The target is a cysteine methyltransferase: MFLDSFFDRVYRLVKKIPRGKVASYGQIAWMLDSPRAARQVGWAMRRSPKGLPWQRVVRADGSIAVGVDGGVCRALLEAEGVLFLPDGRVDMRACRWNGKG

The starting binder is an antibody Fv: VH: QVQLVQSGAEVKKPGASVKVSCKASGYTSTDYTINWMRQAPGQGLEWMGWISSKPVTPTYADKFQGRVTFTLDTSISTAYMELSRLRSDDTAVYYCARGVKSRRIALILKWGQGTLVTVSS VL: DVVMTQSPLSLPVTLGQPASISCRSSQSLLRSNGHDLLHWYLQKPGQSPQLLIYLAAYLLWGVPDRFSGSGSGTDFTLKISRVEAEDVGVYYCMQSRQVPFTFGQGTKLEIK

The two are predicted to dock like this:
């Protein structure tokens, strides 16, 4: 019940992440007034509906989470214009969503 | 911004070979595929095969096995397709396209602009 | 080889009306991970193909949300809720479930 409502709120927020931008799991949790729920955001993302821009959710350091198809995630993000550091992390300074728009 | 740029149009006689280049720019990932497709005039799309980057390994559709060679120079992000013993029915636009392959998913994402190869006597 | 069959092959549509394109595969495209390895491309006049929908239902960035994909297994559908002039071109489904990758014959969408 509560988790179902929370998952729907995660999905609605993830849909708002603009192309070429990413958000972290903790950022999503914080924006949903649940700052300690980053793990639960991760659970929601594992059950995400088809069509959700799942590739736009990454760890705070810009790394792609374990259990996500990292090669596919990176290929989709690069096609959107997301910048990567030499070590394979997303350039969060350039590409993190500011939560607006 | 990512893009794939192919070499220019070619006119060849039957029996000759053609080599098409495909240079990718704007990418930082080193784990990818380059796919080759062709489209005869007024016809649909046909997949010819791909070459992976890690390790550099070509795979050919059976129809083209023995006549086509894919190569990849990762240092300049450029793939090549060479088709030999050309026939008039090889006249087509040849496309390269960058994709990704994992254990369970294969996608073809961005396509080059195409290279017209005309084979006529 | 997996045979991909599209219908219709010619689709004249009035501007602003919905359109629907069917794609059927000779074998299931569903993998054990729950994804259907079916993708939709648009080739606009004079252009190279561009990816619209991957894994049956995921819209690529920049694709308008009037486009949608559905289906699973062997039967798939691309829908446009309101056709616009920029939607003109040939639509191809493509499977990447097994080598060789194969395309449908194409559906030519035109404004009548």

Antibody residues are marked HC (heavy chain) or LC (light chain) and numbered sequentially along each chain; unmarked residues belong to the target. The heavy chain meets a helical stretch from G71 to E78 and the nearby loop residue D69. The light chain covers K50, G51 and W54, along with L76, A79, E80 and R19.

All structures here are computed models, and the binding outcomes are predictions drawn from them, not measurements. Each step mutates the current lead, the best design so far.

What happens when LC L60A shortens a leucine in CDR-L2?

Result: The modelled interface improves greatly, and this becomes the current lead. The leucine only grazed L76, and the alanine has no stable target contact. HC V100 also loses its packing against G71. These contacts do not explain the gain.

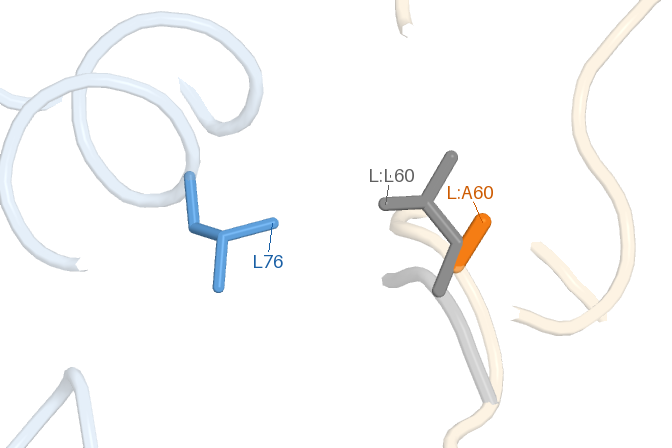
LC L60A beside L76, with the old side chain in gray, the new one in orange and the target in blue. Throughout, dashed lines are the polar contacts of just the one model drawn; the text counts only contacts that most of the models share.

What does a hydroxyl do nearby, with LC A57S?

Result: The mutation is predicted to be strongly deleterious. Serine rests against K50 as alanine did, but the current lead's hydrogen bond from the LC G34 backbone to K50 disappears.

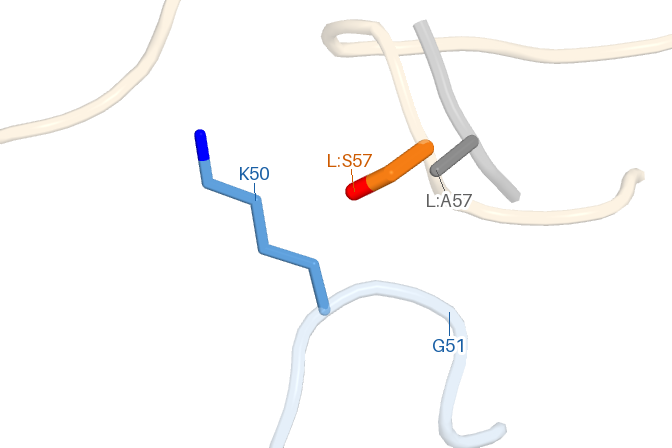
LC A57S with target K50 and G51.

How does a long, charged side chain fare there, with LC A57R?

Result: Predicted binding is much worse. Arginine makes no lasting contact in place of alanine's packing on K50, and the antibody sits differently. Its bulk and positive charge may be hard to accommodate beside a lysine.

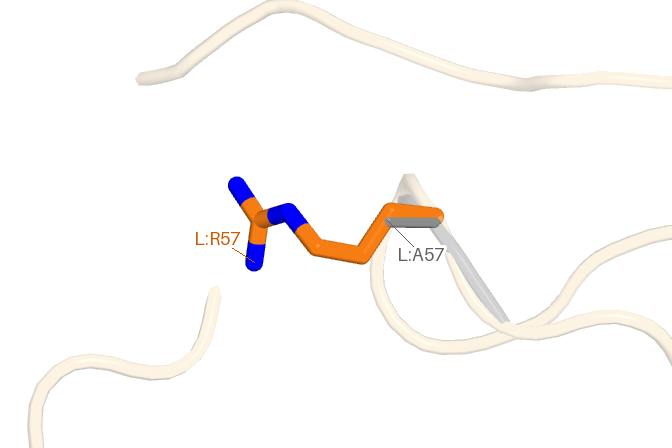
LC A57R, with the old binder laid onto the new pose and no target residue near enough to draw.

What if HC R104S removes a charge from CDR-H3?

Result: The change is predicted to be neutral and is not kept. A salt bridge to D69 gives way to a glancing contact, suggesting that this charge pair contributes little overall.

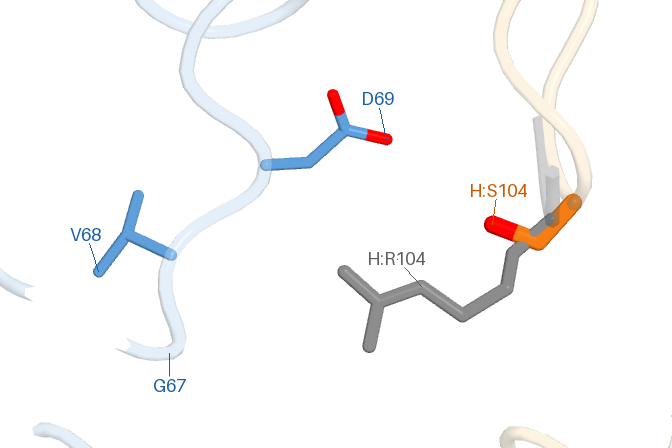
HC R104S with target G67, V68 and D69.

How does LC Y58D, an acid in place of a CDR-L2 ring, affect the interface?

Result: The modelled interface deteriorates sharply. Tyrosine lay against K50, G51, L52 and W54. With aspartate, the antibody cannot be placed reliably, so there are no new contacts to interpret.

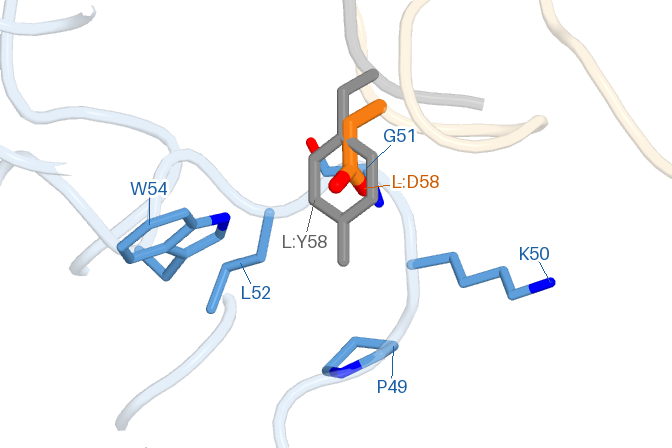
LC Y58D with target K50, G51, L52 and W54.

What about an amide at that position, LC Y58N?

Result: This design is predicted to bind better and becomes the current lead, carrying LC L60A/Y58N. Asparagine gives up most of the ring's packing but stays against G51 and hydrogen-bonds to the backbone of G51 and L52. Elsewhere, HC L107 gains contact with L76, and LC Y54 a hydrogen bond to Q55. Unlike aspartate, an amide can both donate and accept hydrogen bonds, which may suit this stretch of loop backbone.

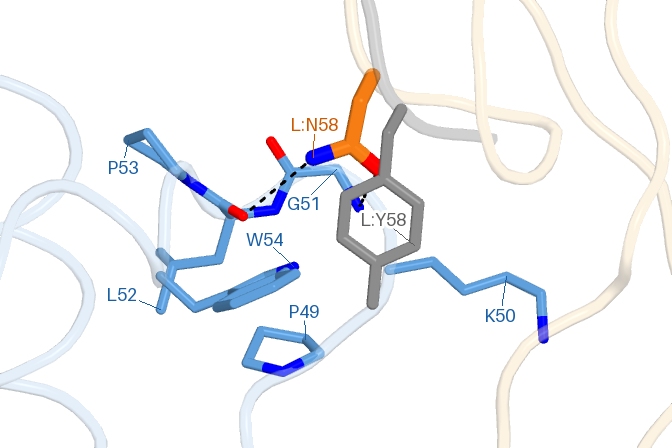
LC Y58N with the target segment from P49 to W54.

Does it matter if LC G34S gives a CDR-L1 glycine a side chain?

Result: Predicted binding is about the same, so glycine stays. Its backbone hydrogen bond to K50 is lost, and serine finds no steady partner. The backbone of LC G71 bonds to K50 instead, possibly compensating.

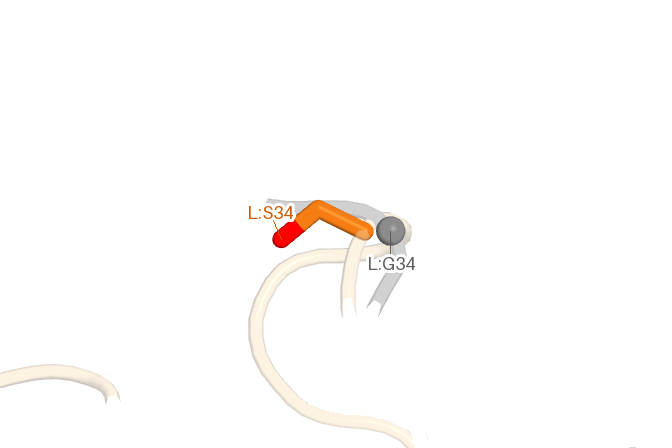
LC G34S, with no target residue close enough to show.

And with a much larger side chain, LC G34W?

Result: This too is predicted to be neutral. Tryptophan makes no persistent target contact, and the bond to K50 goes without a replacement, so that bond appears dispensable.

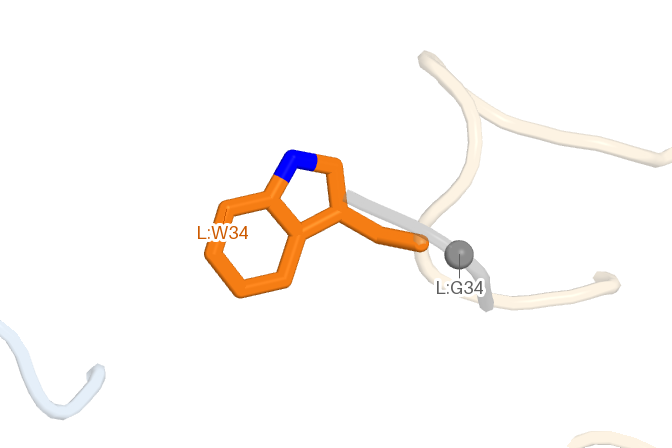
LC G34W, with no target residue within drawing range.

How does LC A57S behave now that its neighbour is LC N58?

Result: The modelled interface deteriorates, and alanine stays. Serine trades packing on K50 for a hydrogen bond to the G51 backbone. Taken together, the variants here suggest a preference for a small, nonpolar side chain.

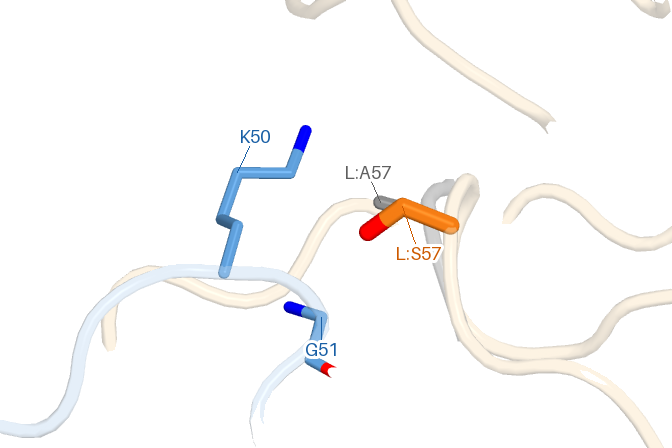
LC A57S in the LC N58 background, with target K50 and G51.

What does an aromatic ring do in CDR-H3, with HC V100Y?

Result: The variant is predicted to bind worse. Tyrosine keeps valine's contacts with V72 and A75 and adds G71. HC R98 gains a salt bridge to E78 and HC L109 reaches A79, while LC G34 loses its bond to K50. The added contacts do not explain the decline, though the ring may fit less comfortably against the helix.

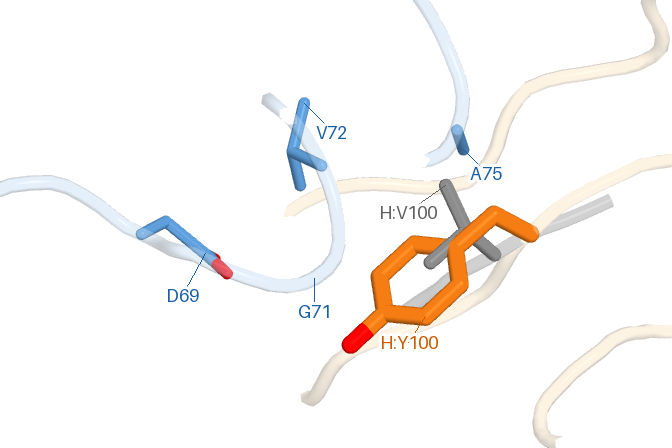
HC V100Y with target D69, G71, V72 and A75.

What comes of exchanging one hydrophobic residue for another in that loop, HC L109F?

Result: The mutation is predicted to be deleterious. Both side chains sit against A75, but the backbone hydrogen bond from HC T28 to E78 is lost. The rigid ring may nudge the heavy chain's position on the helix.

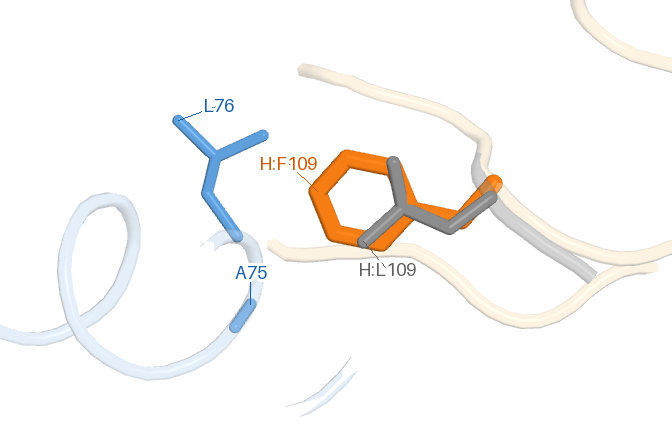
HC L109F with target A75 and L76.

How does CDR-H1 respond to a larger ring, HC Y27W?

Result: The modelled interface is no better or worse, and the current lead stands. Tryptophan lies against E78, which tyrosine only brushed, while the LC G34 bond to K50 drops out.

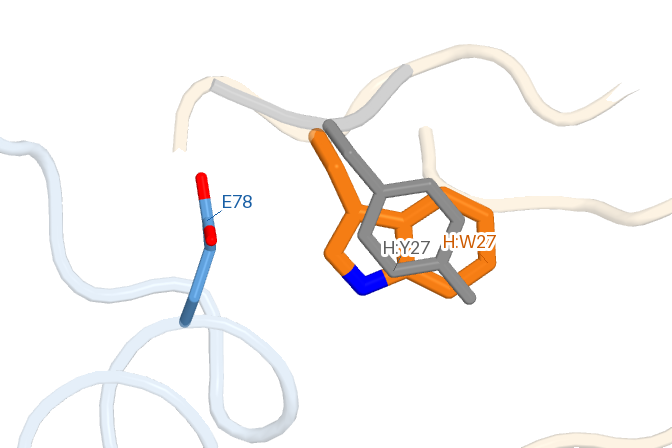
HC Y27W beside target E78.

What happens if LC N58F puts a ring back in CDR-L2?

Result: Predicted binding is far worse. Phenylalanine covers K50, G51, L52 and W54, as tyrosine once did, but cannot make asparagine's hydrogen bonds. This supports the idea that pairing with the backbone matters more here than covering surface.

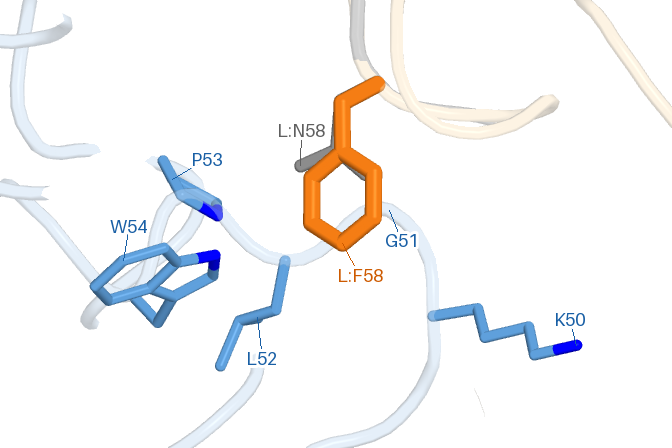
LC N58F with the target segment from K50 to W54.

What about a small polar residue in CDR-H1, HC Y27T?

Result: The predicted effect is neutral, and tyrosine is retained. Threonine turns a faint contact with E78 into a hydrogen bond, but HC T28 loses its side-chain and backbone bonds to that glutamate, and LC G34 its bond to K50. The gain and losses may roughly cancel.

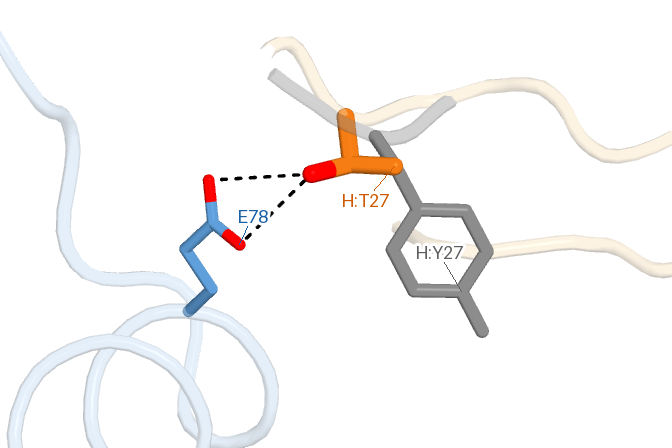
HC Y27T beside target E78.

How does a positive charge near D69 fare, with HC S102K in CDR-H3?

Result: The modelled interface deteriorates greatly. Serine hydrogen-bonded to D69, whereas lysine lies against G71 and V72 without forming a salt bridge. The LC G34 bond to K50 also goes. Lysine is probably too long to take over serine's role.

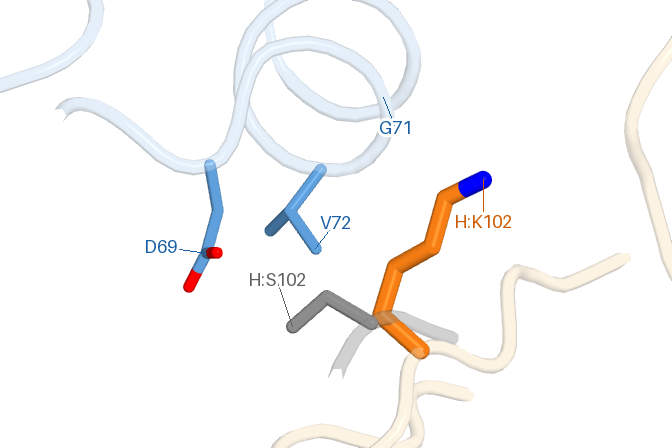
HC S102K with target D69, G71 and V72.

And a negative charge in the same loop, HC I105E?

Result: This is predicted to be deleterious. Isoleucine's packing against V72 is lost, and glutamate sits close to the similarly charged D69. Repulsion and the missing hydrophobic contact may both contribute.

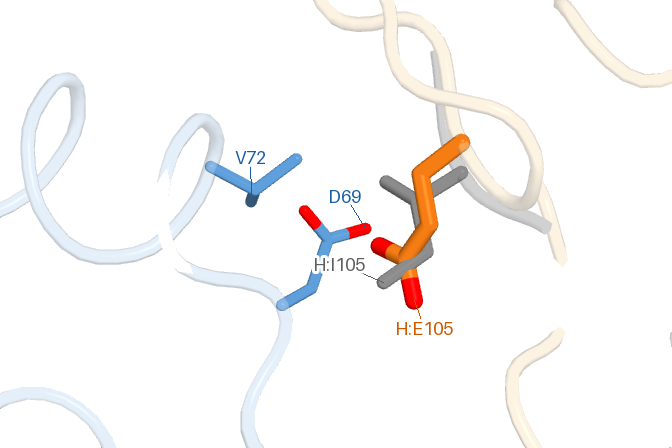
HC I105E with target D69 and V72.

The best design overall carries LC L60A/Y58N and is predicted to bind far better than the start, with moderate confidence in its modelled interface. Its sequence is: VH: QVQLVQSGAEVKKPGASVKVSCKASGYTSTDYTINWMRQAPGQGLEWMGWISSKPVTPTYADKFQGRVTFTLDTSISTAYMELSRLRSDDTAVYYCARGVKSRRIALILKWGQGTLVTVSS VL: DVVMTQSPLSLPVTLGQPASISCRSSQSLLRSNGHDLLHWYLQKPGQSPQLLIYLAANLAWGVPDRFSGSGSGTDFTLKISRVEAEDVGVYYCMQSRQVPFTFGQGTKLEIK

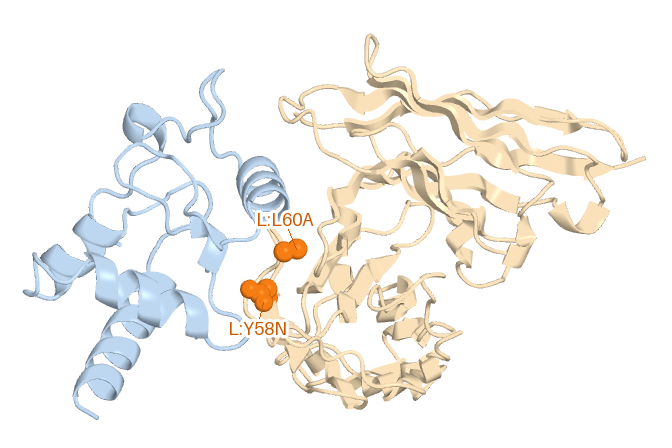
The final complex, with the target in pale blue, the binder in pale orange and the LC L60A/Y58N side chains as orange spheres.

Along the target's K50 loop, the predictions favor a small nonpolar residue at LC 57 and an amide at LC 58 that bonds to the backbone of G51 and L52. Alanine is preferred to leucine at LC 60, for reasons the contacts leave open. Against the helix, they favor aliphatic side chains at HC 100, 105 and 109, with a short hydrogen-bonding residue at HC 102 facing D69.

Other modelled contacts come from residues that were never varied: HC T28 and HC S29 on R74 and E78, HC L107 on L76, LC D36 on K50, LC Y54 on Q55 and L76, and LC W61 on R19, A79 and E80. HC 27, HC 104 and LC 34 tolerate the substitutions tried.

The predictions argue against serine or arginine at LC 57, a ring or an acid at LC 58, aromatics at HC 100 and 109, lysine at HC 102, and a negative charge at HC 105 beside D69.